# An antibody Fv against a restriction endonuclease

The starting design is an antibody Fv whose loops lie across a largely helical, positively charged face of a restriction endonuclease from Erysipelotrichales. The target sequence may represent only one domain.

Target: MNTTRNEFLRLDFIQALIKFSNGKISEKEANSIANRKLRLTDFSDGSPLAHKGPRWLAKHIVRTMTFE

Starting design: VH: QVQLQQSGPGLVKPSQTLSLTCGISGDSISNIAFDWNWLRQSPSRGLEWLGRTYLYDSWLNDYAVSMKSRITINPDTSRNQFSLQLNSVTPEDTAVYYCARDSPFPTVGSDYGMDVWGRGTLVTVSS VL: QSVLTQPPSASGTPGQRVTISCSGSSSNIGEGDVNWYQQVPGKPPKLLIYYDDGRASGVSDRFSGSKSGTSASLAISGLQSEDEADYYCEADDVSLYAFVFGGGTKLTVL

Modelled complex:
Amino acid sequence: MNTTRNEFLRLDFIQALIKFSNGKISEKEANSIANRKLRLTDFSDGSPLAHKGPRWLAKHIVRTMTFE
Amino acid sequence: QVQLQQSGPGLVKPSQTLSLTCGISGDSISNIAFDWNWLRQSPSRGLEWLGRTYLYDSWLNDYAVSMKSRITINPDTSRNQFSLQLNSVTPEDTAVYYCARDSPFPTVGSDYGMDVWGRGTLVTVSS
Amino acid sequence: QSVLTQPPSASGTPGQRVTISCSGSSSNIGEGDVNWYQQVPGKPPKLLIYYDDGRASGVSDRFSGSKSGTSASLAISGLQSEDEADYYCEADDVSLYAFVFGGGTKLTVL
Repeated sequence: MNTTRNEFLRLDFIQALIKFSNGKISEKEANSIANRKLRLTDFSDGSPLAHKGPRWLAKHIVRTMTFE
Repeated sequence: QVQLQQSGPGLVKPSQTLSLTCGISGDSISNIAFDWNWLRQSPSRGLEWLGRTYLYDSWLNDYAVSMKSRITINPDTSRNQFSLQLNSVTPEDTAVYYCARDSPFPTVGSDYGMDVWGRGTLVTVSS
Repeated sequence: QSVLTQPPSASGTPGQRVTISCSGSSSNIGEGDVNWYQQVPGKPPKLLIYYDDGRASGVSDRFSGSKSGTSASLAISGLQSEDEADYYCEADDVSLYAFVFGGGTKLTVL
């Protein structure tokens, strides 16, 4: 089990979502996005997250989001 | 308006491969906002998620652990569609198969969750 | 059978409030989010509630969701005849690496 790496990647992704959205994504909302997008993801070697990382993904997600 | 149009044969013999296609209109399969899913529903098993395909930097798949050995989901960007192949079918694979769009986060014209579904395709596995 | 447990049926009369439960575990509802779907016979599921308590676009405020511990609940107030349908809860499960569903609750409007 790769629990420590997964927890780091998840935290990094959540923090990046909040940062790139200038705080428009709440912590609760960022946790739900991370759950849906990442909780079923296998972070073993060869994972796309190992190449581009969670910050790249968060940045591109924020670019597509609609904020009220 | 986003719509999903399913196609494929409704009868498959045991041990053969079940193949279905889901066409997307009103949106692009390459939109990073969405994950493209296959599910099925039967009276004995209810609703089951089979897997998804999505664009990250490249095309990726997540498959239910129970399905990993038999399932393939492929995007076809030129036709704006994605397919399901399920190998070595048995009568227990008889179900209504659905494709669905999942949006983990809001974007123009979407909600969170599986917000757009195909009409469903009954696939019967029988001799 | 189903990973998430729902009562197989529920009923009410027009104007009443009905609740539908969904029981899971620490591997799904306990650490994750719950969505709810409505399915009218012969049609695909329709998203009602996302991420525990958010309403999907166009869904009446008569529908509400909640979560506590490893359980979730869908509430329908002001029950109407068109609410007669099957209702499913859904969550991600980290032990099965899958989105999992409840067995469904058939709601009858008397």

Every structure and binding effect described here is computed, not measured. Numbering runs sequentially along each chain; antibody residues are labelled VH or VL, and unlabelled residues are the target's.

At the centre, VH Asp102 and VL Glu90 form salt bridges with Arg36, VH Asp35 with Lys37, and VL Asp92 with Arg39. On the flanks, VH Phe105 rests against Ile33, Ile61 and Met65, and VH Tyr56 covers a patch around Leu49 and Leu57. Each candidate is compared with the baseline, the best design so far.

## CDR-H2 and the basic centre

Predicted affinity after VH Asp57Ser/Met114Ile stands far below the baseline. VH Asp57 lies against Lys52, while VH Met114 only grazes Arg36. Serine gives up a negative charge beside a lysine, which may matter, but the candidate cannot be placed reliably on the target, so its contacts are unknown.

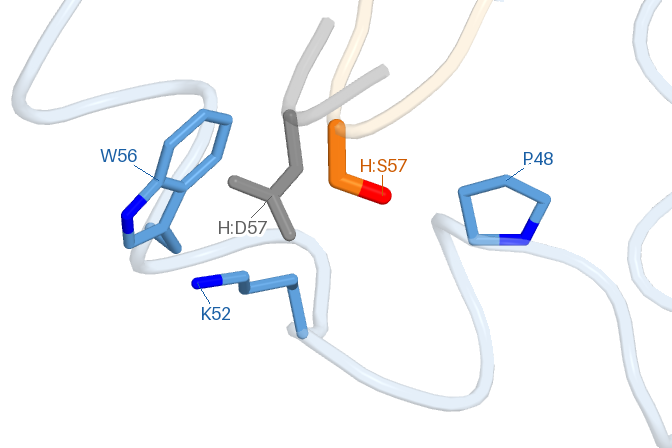
VH Asp57Ser near Pro48, Lys52 and Trp56, with the old side chain gray, the new one orange and target residues blue. Dashes in these pictures mark polar contacts in a single prediction; the discussion ignores those that don't recur across predictions.

In the model, the VH Arg52Glu/VL Asp93Val variant greatly underperforms the baseline. VH Arg52 hydrogen-bonds to the backbone of Arg36 and Lys37; VL Asp93 just brushes Leu40. No dependable binding arrangement emerges. Glutamate might seem suited to a basic target, but it cannot donate hydrogen bonds to backbone carbonyls as arginine can.

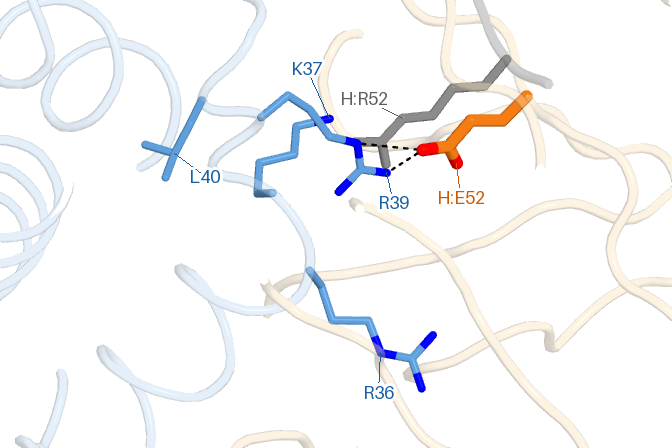
VH Arg52Glu beside Arg36, Lys37, Arg39 and Leu40.

## The CDR1 loops and the aromatic contacts

Carrying VH Ile32Leu/VL Gly32Ala, the modelled complex appears less stable than the baseline. VH Ile32 touches Trp56 and His60, whereas leucine keeps only His60, suggesting that the branching of the side chain matters. VL position 32 stays marginal to Asn35 and Arg39. Hydrogen bonds from VH Thr107 to Thr64 and VL Asp33 to Asn35 also disappear.

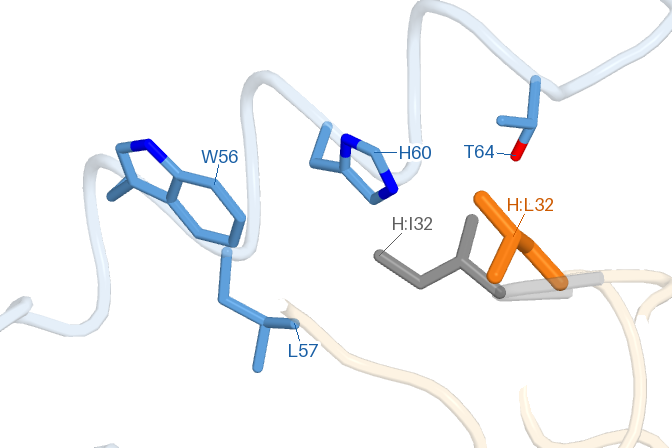
VH Ile32Leu with Trp56, Leu57, His60 and Thr64.

The VL Asn28Tyr/Asp33Arg/Phe99Tyr change seems to hurt predicted binding badly. In the baseline, VL Asn28 skims Arg39, VL Asp33 hydrogen-bonds to Ser32 and Asn35, and VL Phe99 contacts Arg36 and Leu40. The new placement is uncertain, though adding arginine near this basic face plausibly causes repulsion.

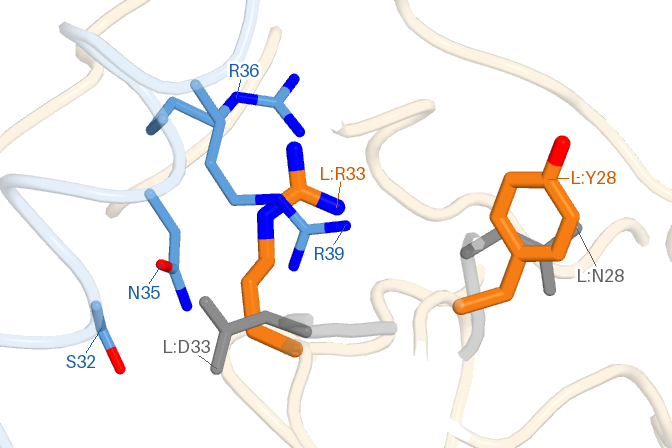
VL Asp33Arg/Asn28Tyr, overlaid on the baseline pose, near Ser32, Asn35, Arg36 and Arg39.

Applied to this binder, VH Tyr56Gly/VL Gly32Asn is predicted to be strongly detrimental. VH Tyr56 contacts Pro48, Leu49, Lys52, Trp56 and Leu57 and hydrogen-bonds to the Gly53 backbone, while VL Gly32 hardly meets the target. The model finds no convincing fit. Removing the ring from a broad, partly hydrophobic patch is the likelier cause.

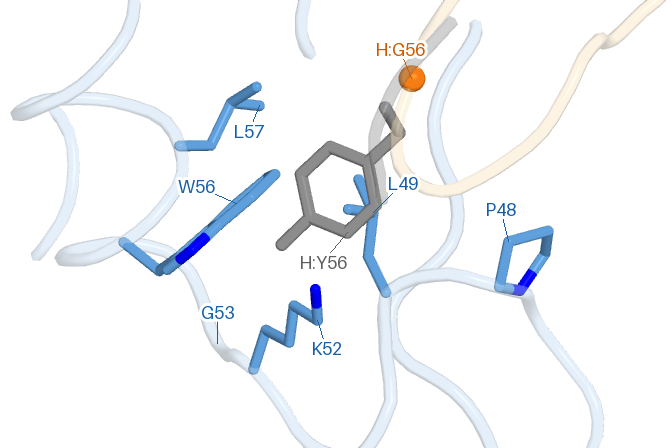
VH Tyr56Gly against Pro48, Leu49, Lys52, Gly53, Trp56 and Leu57.

Computed affinity after VH Pro104Phe with VL Tyr97Met/Phe99Glu falls far below the baseline. VH Pro104 sits against Arg36 and Lys37, VL Tyr97 against Leu40, and VL Phe99 against Arg36 and Leu40. The candidate's position is unresolved; crowding by the new ring, or charge at a packed site, could be responsible.

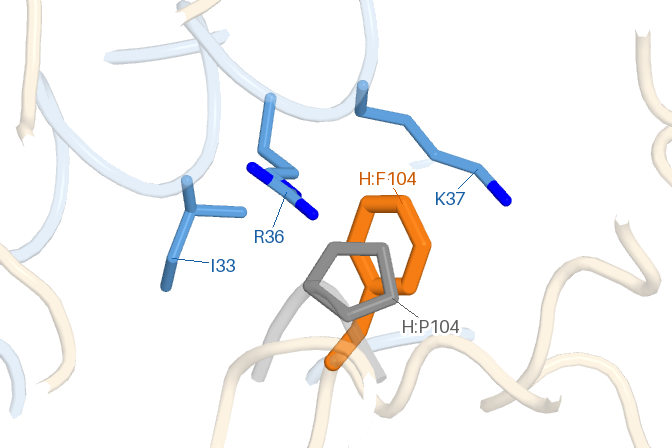
VH Pro104Phe, superimposed on the baseline pose, with Ile33, Arg36 and Lys37.

## The Lys37–Asp42 stretch and the CDR3 loops

The VH Tyr54Lys/Leu55Tyr variant's predicted binding outperforms the baseline, and this candidate replaces it. VH Tyr54 only brushes Lys37 and Thr41, but lysine hydrogen-bonds to the Lys37 backbone and forms a salt bridge with Asp42. VH position 55 has no consistent contact before or after, so the lysine probably supplies the gain: even a basic face can offer an acidic partner.

Elsewhere, VH Asp57 gains a salt bridge with Lys52 and VH Ile32 a backbone hydrogen bond to Lys37. Against this, VH Arg52 approaches the like-charged Arg39, and CDR-L1 loses hydrogen bonds to Arg39 and Asn35.

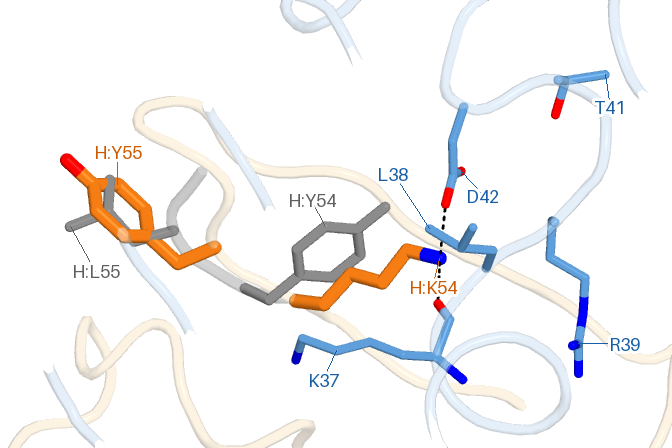
VH Tyr54Lys/Leu55Tyr with Lys37, Leu38, Arg39, Thr41 and Asp42.

With VH Asp102Leu/Phe105Leu and VL Asp92Trp, the computed complex appears far less stable than the baseline. The aspartates being replaced pair with Arg36 and Arg39, and VH Phe105 covers Ile33, Ile61 and Met65. No trustworthy structure results. Neutralizing the acids and shrinking the hydrophobic contact could each be costly.

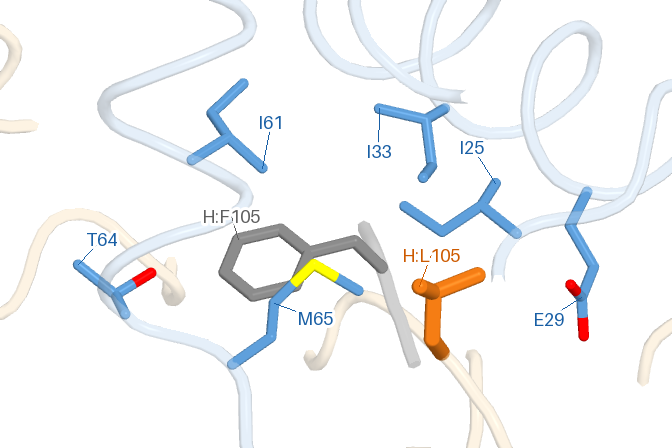
VH Phe105Leu among Ile25, Glu29, Ile33, Ile61, Thr64 and Met65.

The VH Phe105Tyr/Gly113Asn change, together with VL Asn35Trp, seems to hurt modelled binding severely. VH Gly113 and VL Asn35 both lie just within reach of Arg36, where larger residues may not fit. Tyrosine also brings a hydroxyl to the nonpolar patch under VH Phe105. Both explanations are tentative, as the docking is unreliable.

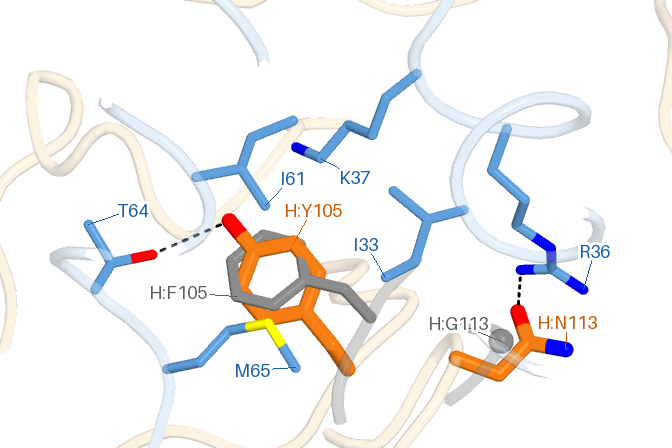
VH Phe105Tyr/Gly113Asn near Ile33, Arg36, Lys37, Ile61, Thr64 and Met65.

## The Leu49–Leu57 patch and the rim

VH Asn31Asp/Tyr56Phe is predicted to benefit binding, and both substitutions enter the baseline. By now VH Tyr56 lies against Lys37, Leu49 and Leu57, with a hydrogen bond to the Lys37 backbone. Phenylalanine keeps the packing without that bond, suggesting that the ring matters more than the hydroxyl. VH position 31 loses its faint touch on Thr64, although its new charge may suit the basic target. VH Asp35 gains packing against Lys37, and VH Ile32 leaves Trp56 and His60.

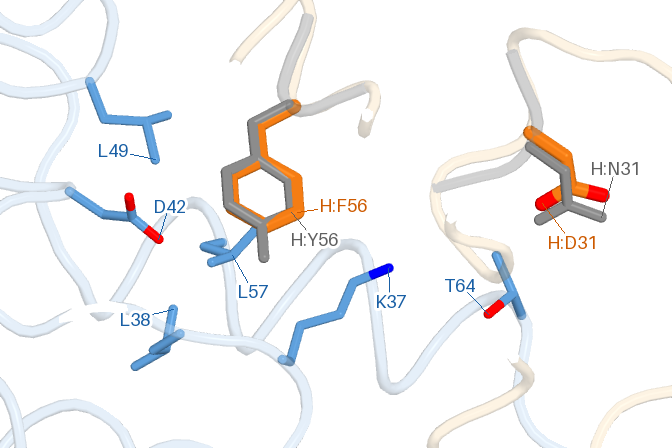
VH Tyr56Phe/Asn31Asp with Lys37, Leu38, Asp42, Leu49, Leu57 and Thr64.

Expected affinity after VH Phe105Tyr/Tyr112Glu with VL Tyr51Gly stands far below the baseline. VH Tyr112 hydrogen-bonds to Glu29, which glutamate would probably repel, and glycine removes the VL Tyr51 ring from Ser32. The new contacts cannot be established. Tyrosine again replaces VH Phe105 on its hydrophobic patch, but is never tested alone.

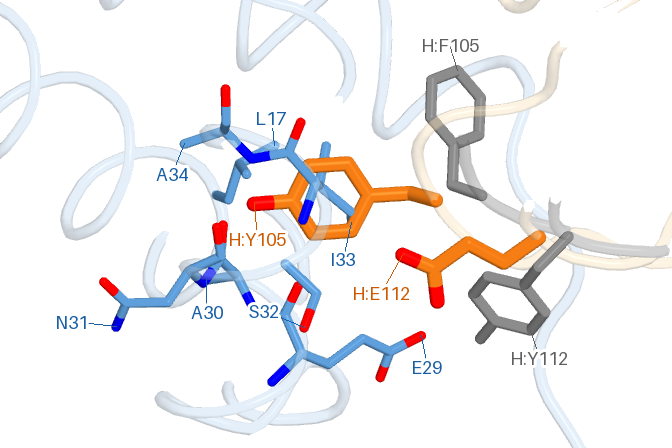
VH Phe105Tyr/Tyr112Glu, laid over the baseline pose, with Leu17 and the stretch from Glu29 to Ala34.

The variant with VH Trp59Phe and VL Gly32Ser/Tyr97Glu is predicted to outperform the baseline, and all three substitutions carry forward. VL Tyr97 merely grazes Arg39, whereas glutamate hydrogen-bonds to it through its own backbone. The negative charge may also help, though no salt bridge appears. VH position 59 stays marginal to Pro48, as does VL position 32 to Asn35, while VL Glu31 gains a backbone hydrogen bond to Asn35. Credit cannot be assigned to any one substitution.

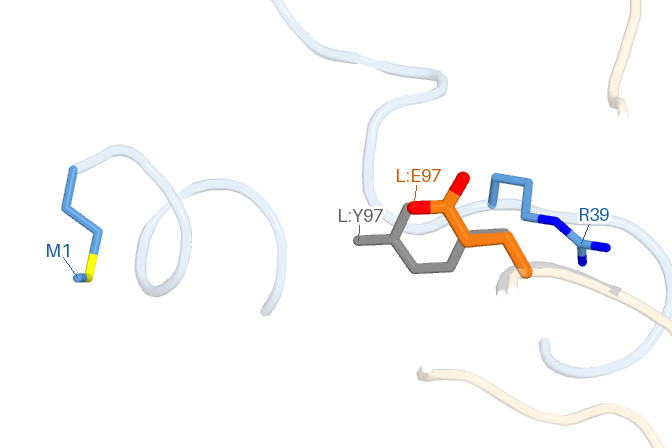
VL Tyr97Glu with Met1 and Arg39.

## Around Lys52 and Trp56

Carrying VH Asp35Glu/Asp57Gln, the predicted complex appears less stable than the baseline. Glutamate at VH 35 preserves the packing and salt bridge with Lys37. Glutamine at VH 57 still touches Lys52 and Trp56 but loses the Lys52 salt bridge, a likely cost. VH Phe105 gains Lys37 and loses Thr64, and VH Pro106 stops packing against Met65.

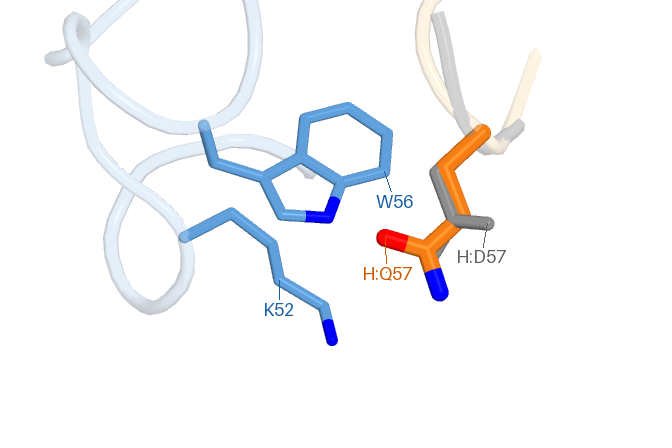
VH Asp57Gln beside Lys52 and Trp56.

The VH Asp57Pro/Ser58Arg change with VL Asp33Gly seems to hurt computed binding greatly. Proline retains Trp56 but abandons Lys52, again pointing to a need for the acid. Arginine at VH 58 turns a light touch on Pro48 into packing, while glycine at VL 33 holds Ser32 only by a backbone hydrogen bond. VH Tyr112 also loses its bond to Glu29, and new CDR-L3 packing against Arg36 and Arg39 apparently cannot compensate.

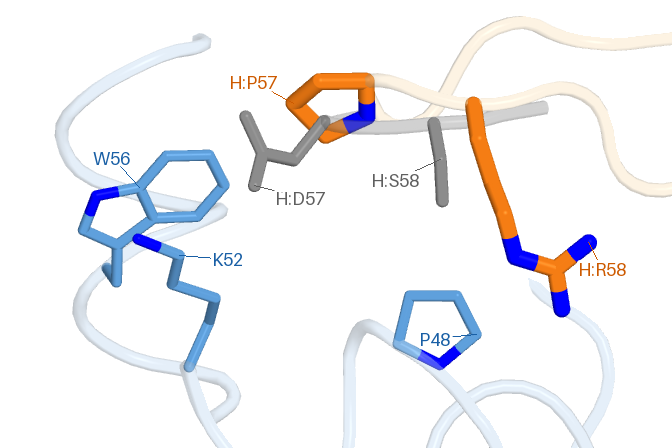
VH Asp57Pro/Ser58Arg near Pro48, Lys52 and Trp56.

Applied to this binder, VH Ile32Trp/Lys54Met is predicted to be highly detrimental. VH Ile32 now nestles against Leu57, Ile61 and Thr64, with a backbone hydrogen bond to Lys37; tryptophan instead lies against Trp56 and His60, perhaps too bulky for that site. Uncharged methionine loses the lysine's links to Lys37 and Asp42. VH Arg52 also loses its bond to Lys37.

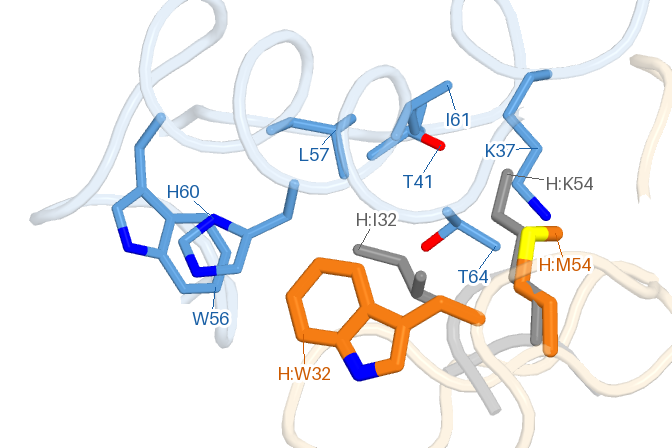
VH Ile32Trp/Lys54Met with Lys37, Thr41, Trp56, Leu57, His60, Ile61 and Thr64.

## What the target asks of a binder

The best design carries VH Asn31Asp/Tyr54Lys/Leu55Tyr/Tyr56Phe/Trp59Phe and VL Gly32Ser/Tyr97Glu. It is predicted to bind far better than the start, with a confidently modelled interface.

Final design: VH: QVQLQQSGPGLVKPSQTLSLTCGISGDSISDIAFDWNWLRQSPSRGLEWLGRTKYFDSFLNDYAVSMKSRITINPDTSRNQFSLQLNSVTPEDTAVYYCARDSPFPTVGSDYGMDVWGRGTLVTVSS VL: QSVLTQPPSASGTPGQRVTISCSGSSSNIGESDVNWYQQVPGKPPKLLIYYDDGRASGVSDRFSGSKSGTSASLAISGLQSEDEADYYCEADDVSLEAFVFGGGTKLTVL

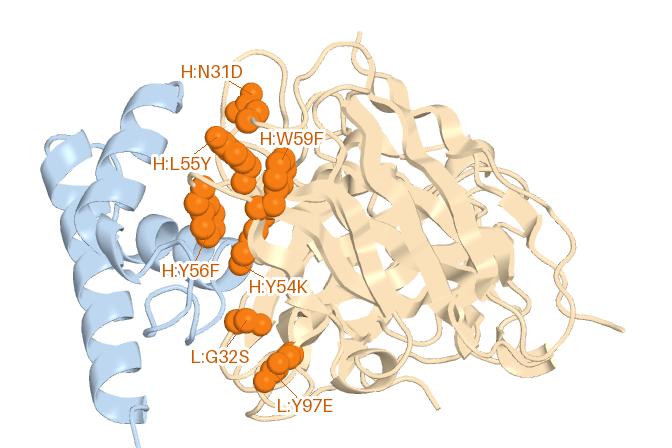
The whole final complex, with the target pale blue, the binder pale orange and side chains that differ from the start as orange spheres.

Because substitutions come in groups, preferences at single positions are inferences. The predictions favor acids facing the target's basic residues: VH Asp102 and VL Glu90 at Arg36, VH Asp35 at Lys37, VL Asp92 at Arg39, and VH Asp57 at Lys52. They favor positive hydrogen-bond donors at VH Arg52 and VH Lys54, which meet the target backbone, with the lysine also reaching Asp42.

On the flanks, they favor phenylalanine at VH 56 and VH 105, isoleucine at VH 32, and tyrosine at VH 112 opposite Glu29, with VL Asp33 and VL Tyr51 against Ser32. They argue against neutralizing salt bridges, stripping rings from packed sites, placing like charges opposite the target's, and adding bulk around Arg36.